The binder in this run, a nanobody, covered a largely helical face of a DUF1652 domain-containing protein from Pseudomonas. That surface mixed aromatic and aliphatic side chains with a few acidic ones and continued onto a loop near the C terminus.

Target sequence: MAKMPLKVAVLHIRQYFQPLVVNITPLTSRTMDVTLLDPKTGESVTLQAIPCRRMISPAELFQLINLIESQAEARMPSVFSSHFVNKLHQL

Starting nanobody: QVQLVETGGGSVQAGDSLTLSCAASERLIGVLTEGWYRQVPGKEREPVAALSVSAGRTNYADSVEGRFTISRDNAKNTMYLRMSSLKPEDTAVYYCAAKVITPNWYLRDYWGQGTQVTVSS

Co-folded model of the target and the binder:
Amino acid sequence: MAKMPLKVAVLHIRQYFQPLVVNITPLTSRTMDVTLLDPKTGESVTLQAIPCRRMISPAELFQLINLIESQAEARMPSVFSSHFVNKLHQL
Amino acid sequence: QVQLVETGGGSVQAGDSLTLSCAASERLIGVLTEGWYRQVPGKEREPVAALSVSAGRTNYADSVEGRFTISRDNAKNTMYLRMSSLKPEDTAVYYCAAKVITPNWYLRDYWGQGTQVTVSS
């Protein structure tokens, strides 16, 4: 099972949530704050104390993205409605 | 190798309904988002509807909101697009797609081959 450094996992997280701007602030070796910002409206949400590790497995990245999305959607539902359709790969 | 396969396309008249289906050839693991795109010849492929697997959240392009519904039957590993009140402007090739975290750390998109929907006035 290959693991990646958290900073590499953050790149995948940013890609997944585009066009929302994602900012990650590590708090401890095991927690971080995640801010998602809608660049069109300036609306943002900060998710506090999200669990993280220095080295992330594929399963952990999947779980982390789902956790961030679920919590962010609860806080900014209309923003997530408008942005989800554009996340799939374009030709 | 995973393939997504669309079915249910066809020719109908304005005001009719159609339901498109999207099945994966094998179980996908790590699916984050599923959705539908459409393309009119000579134009860019445009998003139609998406479903976030974790949140159960749906979203729609403005042009189809209120008329189209995306859903998933997890037992059948099949995603659906129910299209009602169809307009000639909905004529396009419809593609299903899924965004997945692979075991080797890529966000990967899977696409179907497309199914034609034609709406006559």

Residues are numbered sequentially along each chain, without an antibody numbering scheme. Every structure and every gain or loss in binding came from computation, and none was checked by experiment. Each round was compared with the current lead, initially the starting nanobody.

Round 1 made two replacements in the binder's CDR1, L32I/T33D. L32 had rested against target Y16, F62 and I65, while T33 hydrogen-bonded to target Y16 and touched L88. The variant was inferior by the score and could not be placed reliably on the target. A branched isoleucine or a new charge may have suited this greasy patch poorly.

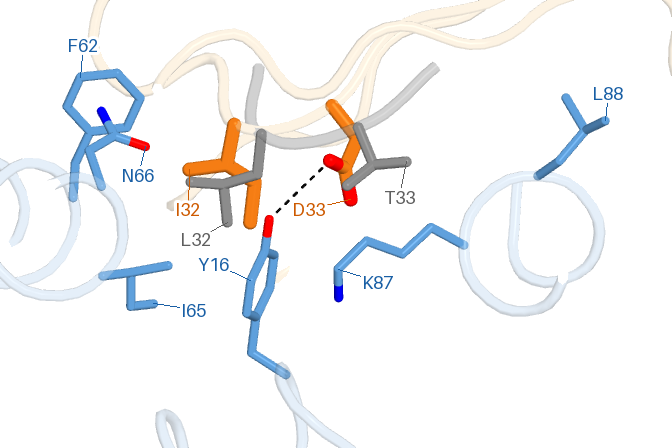
L32I/T33D near target Y16, F62, I65 and L88, with old side chains in gray, new ones in orange and target residues in blue. Each close-up shows one of several predicted models, with close polar atoms joined by dashes; some don't hold up in repeat predictions, and the text doesn't count them.

Round 2 tried V31I/L32A, where binder V31 only grazed target F62 and L32 filled the patch beside it. The modelled interface deteriorated, again with no dependable pose. Alanine probably left too little hydrophobic surface at position 32, though the two replacements were not separated.

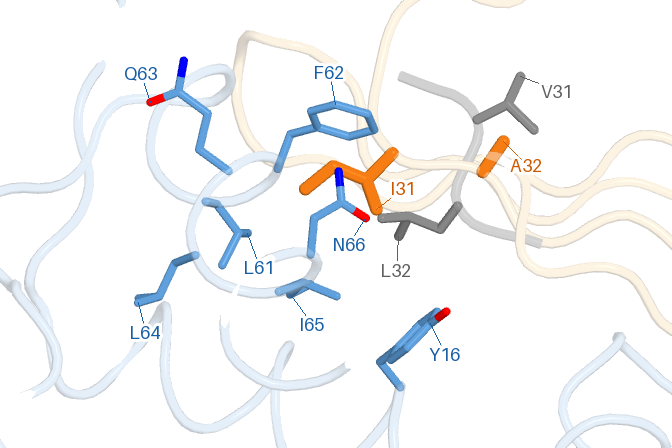
V31I/L32A overlaid on the earlier design's pose, near target Y16, F62 and I65.

Round 3 spanned all three CDRs with V31L/N59Y/W105L/D109N. Besides the light contact at V31, binder N59 lay against target S81 and F84, the backbone of W105 hydrogen-bonded to target H12, and N59 and D109 bonded to the backbones of target S81 and H89, respectively. The set was predicted to destabilize the complex. Its binding mode was too uncertain to reveal a cause.

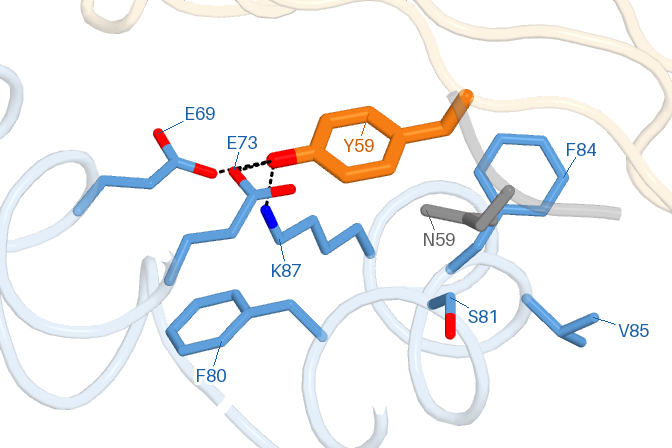
N59Y beside target F80, S81 and F84.

In round 4, L32I/N59E/L107I/D109R revisited three of those sites and added binder L107, which leaned on target Q15 and Y16. This design was inferior by the score, and no convincing complex emerged. It altered charge at two hydrogen-bonding positions and shape at two leucines, any of which could have mattered.

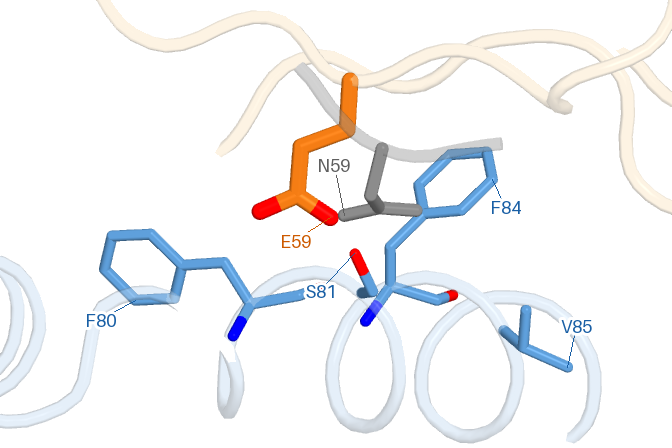
N59E with target S81 and F84 nearby.

Round 5 introduced G30R/R57M. Binder G30 scarcely reached target F62, and R57, in CDR2, formed a salt bridge with target E73 while resting on F80. The modelled interface improved greatly, and this became the current lead. R30 now lay across target P58, A59 and F62, while M57 gave up the salt bridge and packed against target E69, E73 and F80. Both replacements plausibly buried more nonpolar surface, since even arginine and glutamate have hydrocarbon stems, but their shares of the gain were unknown.

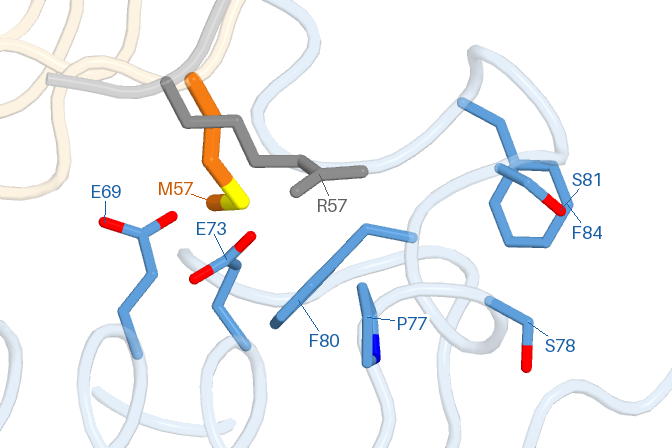
R57M among target E69, E73 and F80.

Round 6 tested T33K alone, replacing the binder threonine that bonded to target Y16 and touched L88. It was predicted to destabilize the complex. The lysine still leaned on Y16 but had neither the hydrogen bond nor the L88 contact, which likely explained the loss in this background.

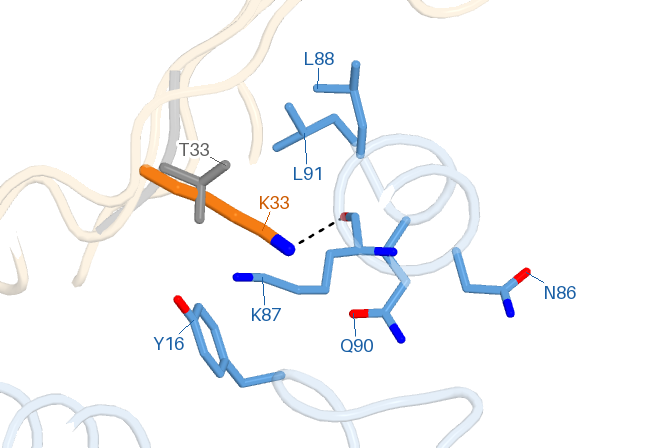
T33K near target Y16 and L88.

Round 7 combined R30Y/G35F/L107E/R108S. Binder R30 covered target P58, A59 and F62, and L107 sat on target Q15 and Y16. G35 and R108 merely brushed target L88 and L91, respectively. The modelled interface deteriorated. Y30 kept the arginine's partners and F35 reached target K87, L88 and L91, but E107 hardly engaged its helix, S108 had no lasting contact, and binder T33 lost target L88. Trading a packed leucine for a charge was one plausible cost.

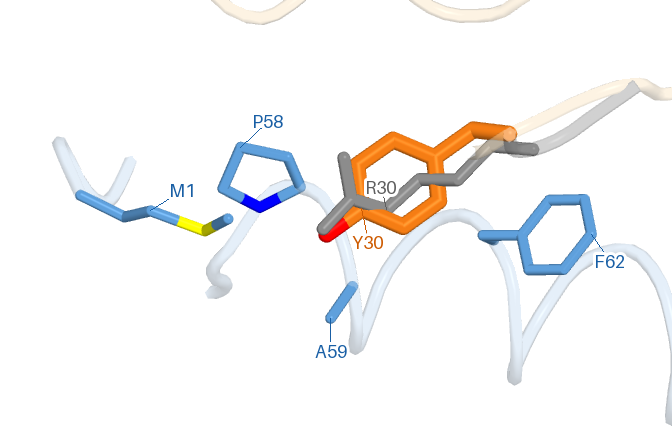
R30Y over target P58, A59 and F62.

Round 8 paired T33K/K99L, at two binder positions that both contacted target Y16 and L88. The pair was inferior by the score. This time K33 formed a salt bridge with target E69, bonded to the backbone of F84 and touched L88, while L99 retained only Y16. The new polar contacts apparently did not make up for what the original side chains had supplied.

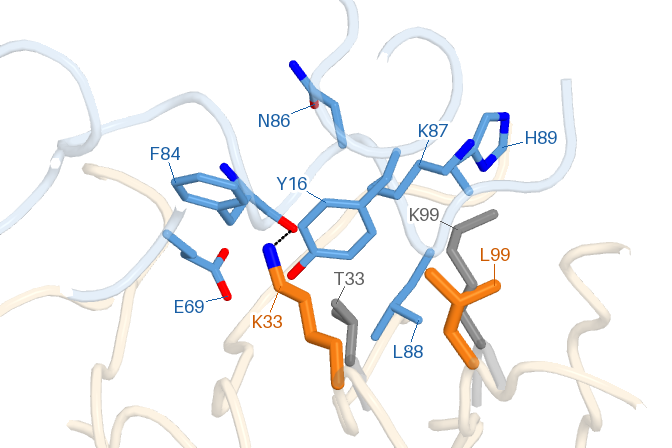
T33K/K99L amid target Y16, E69, F84 and L88.

Round 9 made the single CDR3 replacement I101Y. In the current lead, the isoleucine nestled against target P58, L61 and F62. The change was predicted to destabilize the complex severely, and the nanobody no longer had a well-defined position. An aromatic ring may have been the wrong size or shape for this site.

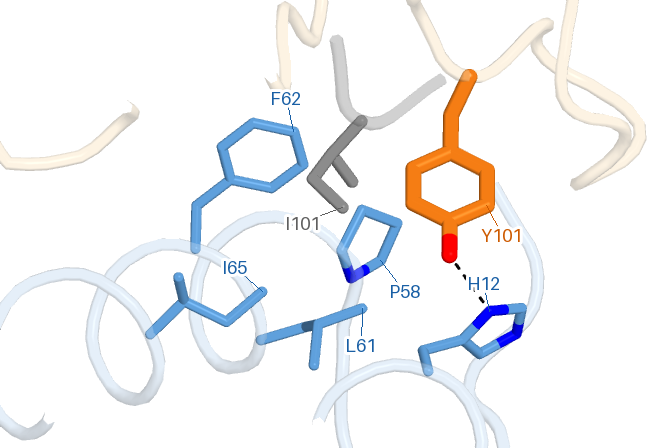
I101Y facing target P58, L61 and F62.

Round 10 brought together R30Y/T33K/E34V/W105G. Binder R30 lay on target P58, A59 and F62, T33 held target Y16 and L88, and E34 had no steady partner. W105 spread over target A2, K3, M4, S57 and P58, with its backbone bonded to H12. The modelled interface improved, and all four replacements entered the current lead. Y30 covered the same patch, K33 moved to target N86 and the backbone of V85, and V34 stayed out of contact. G105 shed the tryptophan's packing but preserved the bond to H12, which needs no side chain. The contacts did not explain the gain, particularly as T33K had been unfavorable alone.

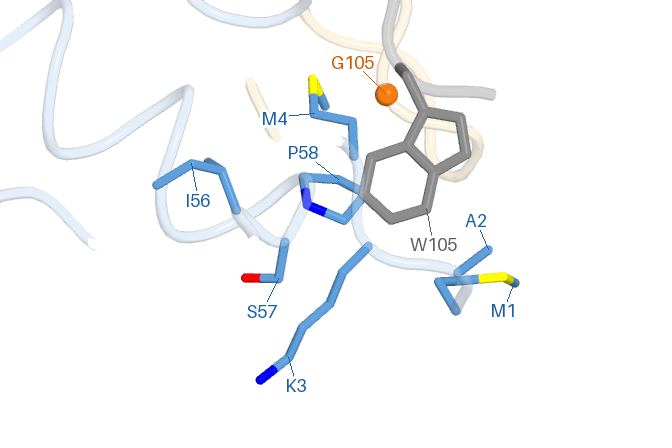
W105G near target M1 to M4, S57 and P58.

Round 11 tried K33F/S54N/Y106R/D109S. Binder K33 contacted target V85 and N86, S54 hydrogen-bonded to target N66, Y106 skimmed target H12, and D109 bonded to the backbone of target H89. The score was essentially level, so the current lead stayed. F33 packed against target Y16, K87 and L88, N54 touched N66 without the bond, S109 shifted to target L91, and R106 remained marginal. Added packing may have offset the lost hydrogen bonds.

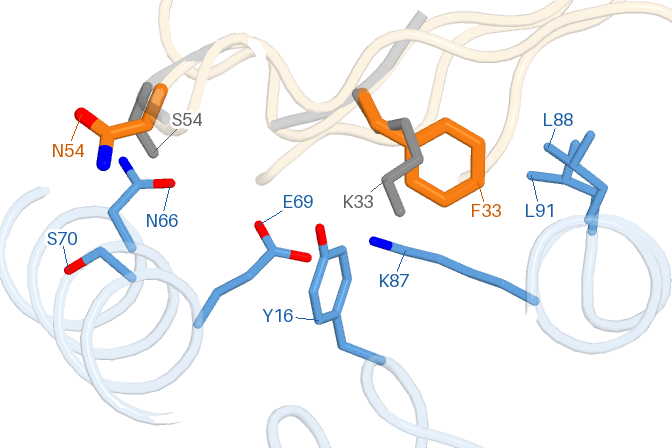
K33F/S54N with target Y16, N66, K87 and L88.

Round 12 changed only the CDR2 serine bonded to target N66, with S54Y. This was predicted to stabilize the complex and was carried forward. The tyrosine lost the hydrogen bond but lay across target N66 and S70, while binder A55 gained contact with S70 and M57 with E69. A broad ring probably covered this polar stretch of helix better than a small hydroxyl could.

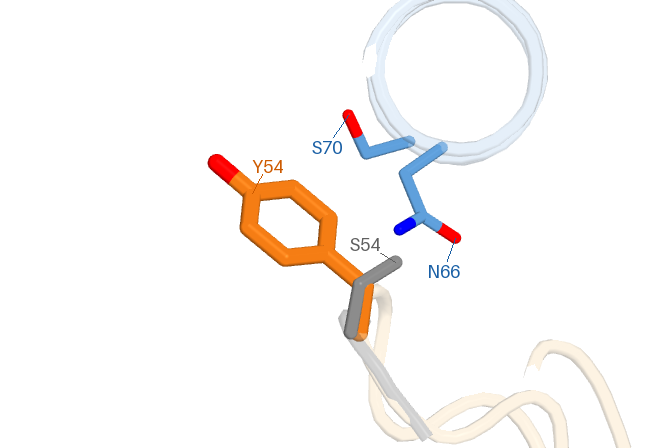
S54Y beside target N66 and S70.

In round 13, L107M replaced the binder leucine that now touched target H12, Q15 and Y16. The modelled interface was about as good as before, and leucine was kept. Methionine reached the same three residues, although binder Y106 lost contact with H12. A flexible hydrophobic side chain of similar size seemed to do the same job.

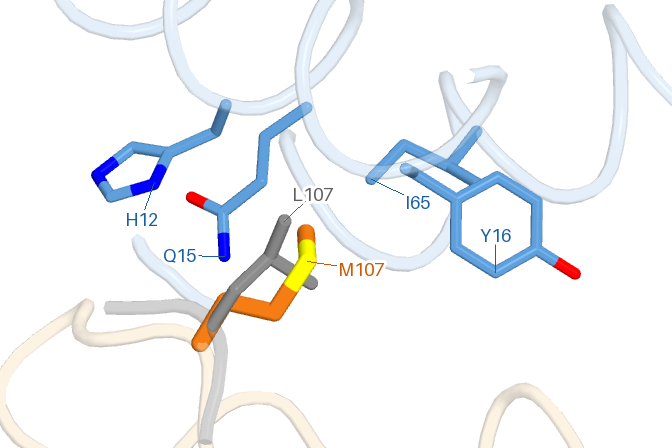
L107M against target H12, Q15 and Y16.

Round 14 tested V31T, at the binder valine that only grazed target F62. The result was inferior by the score. Threonine touched F62 just as lightly, and binder A55 lost target S70. These small differences offered no clear explanation, though the added hydroxyl might have affected the shape of CDR1.

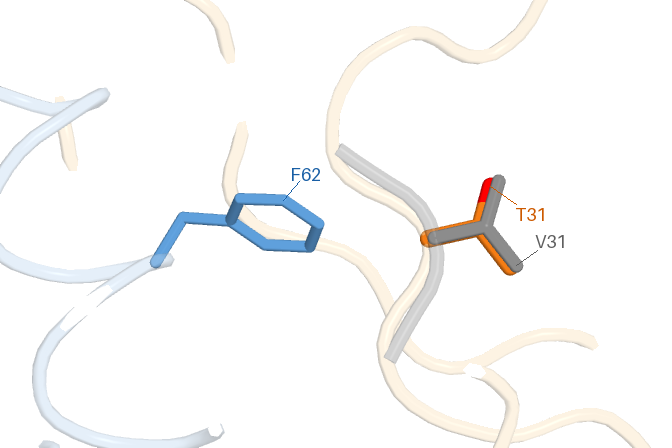
V31T next to target F62.

Round 15 made Y30S/N104S/G105L/L107Y. Binder Y30 covered target P58, A59 and F62, N104 brushed target P58, G105 bonded to target H12, and L107 packed on target H12, Q15 and Y16. The modelled interface deteriorated sharply, leaving no trustworthy pose. Losing the large side chain at position 30 and crowding CDR3 were both possible causes.

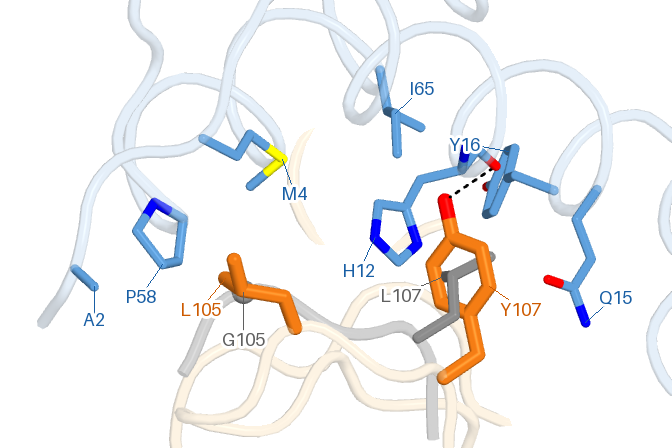
G105L/L107Y near target M4, H12, Q15 and Y16.

Round 16 tried K33R/N59S/L107F/D109S. In the current lead, binder K33 rested on target Y16, N59 on target F84 and L107 on target H12, Q15 and Y16, while D109 hardly reached target L88 and H89. The combination was predicted to destabilize the complex. R33 gained a salt bridge with target E69 but also approached the positive K87. S59 added target S81, F107 added I65 and S109 met L91, whereas binder I101 and Y106 lost target P58 and H12, respectively. Charge repulsion or a displaced CDR3 could have outweighed the additions.

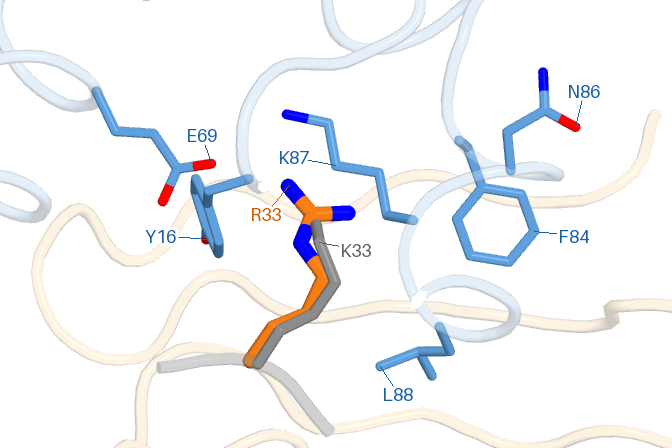
K33R among target Y16, E69, K87 and L88.

Round 17 made I101F, at the binder isoleucine set against target P58, L61 and F62. It was far inferior by the score. Phenylalanine kept those partners and added target H12, but over in CDR2, binder S52 lost its hydrogen bond to target E69, and M57 lost E69 and F80. Together with the tyrosine result, this suggested that a ring here disturbed the seating of the whole nanobody.

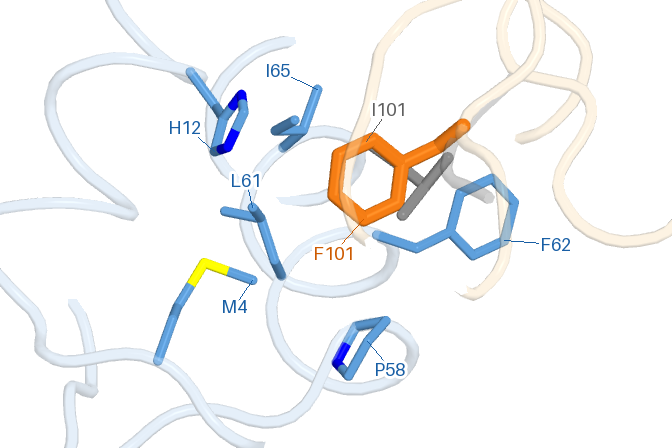
I101F near target H12, P58, L61 and F62.

Round 18 replaced two binder tyrosines with Y30W/Y54I. Y30 lay on target P58, A59 and F62, and Y54 on target N66 and S70. The modelled interface deteriorated. W30 found no new partners, while I54 touched target F62 and N66 but not S70, which binder A55 also lost. Reduced coverage of S70 was a plausible cause, though the tryptophan may have contributed.

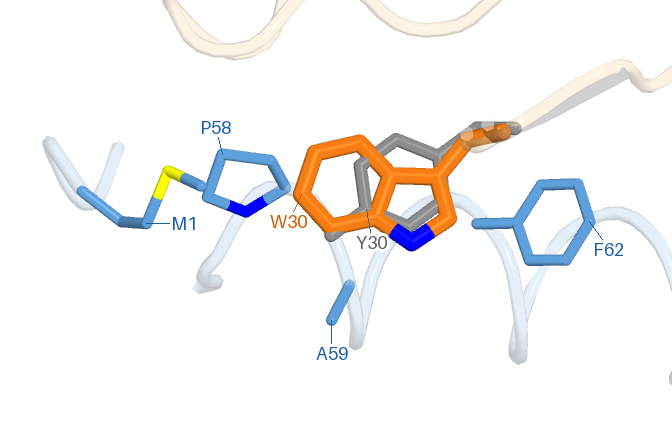
Y30W over target P58, A59 and F62.

The best design overall was the one from round 12, carrying G30Y/T33K/E34V/S54Y/R57M/W105G. It was far superior to the starting nanobody by the score, and its interface was modelled with confidence.

Final nanobody: QVQLVETGGGSVQAGDSLTLSCAASERLIYVLKVGWYRQVPGKEREPVAALSVYAGMTNYADSVEGRFTISRDNAKNTMYLRMSSLKPEDTAVYYCAAKVITPNGYLRDYWGQGTQVTVSS

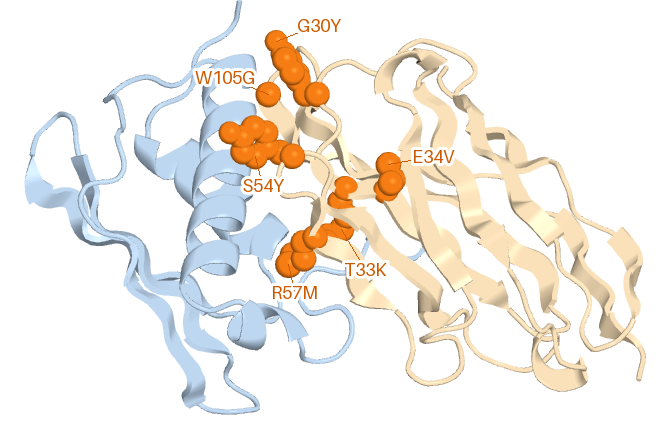
The final complex, with the target in pale blue, the binder in pale orange and side chains that differ from the start as orange spheres.

The predictions favored close packing along the target helix from P58 to E73. At one end, that meant a large side chain at binder position 30, leucine at 32 and isoleucine at 101, together covering target P58, A59, L61, F62 and I65. Further along, it meant tyrosine at binder 54 over target N66 and S70, binder S52 bonded to target E69, and methionine at binder 57 against target E69, E73 and F80. On the helix bearing target H12, Q15 and Y16, the models accepted leucine or methionine at binder 107 and retained a backbone hydrogen bond from binder 105. Target F84 and L88 were held by binder Y37, P47, A50, N59, K99 and W111.

The clearest things to avoid were aromatic rings at binder 101 and, less severely, threonine at 31. Every variant that altered L32 also fared worse, though always alongside other replacements, and the value of lysine at 33 was uncertain outside its final combination. Salt bridges to target E69 or E73 did not mark out the better designs, and the predictions generally favored side chains that covered the surface without disturbing contacts elsewhere.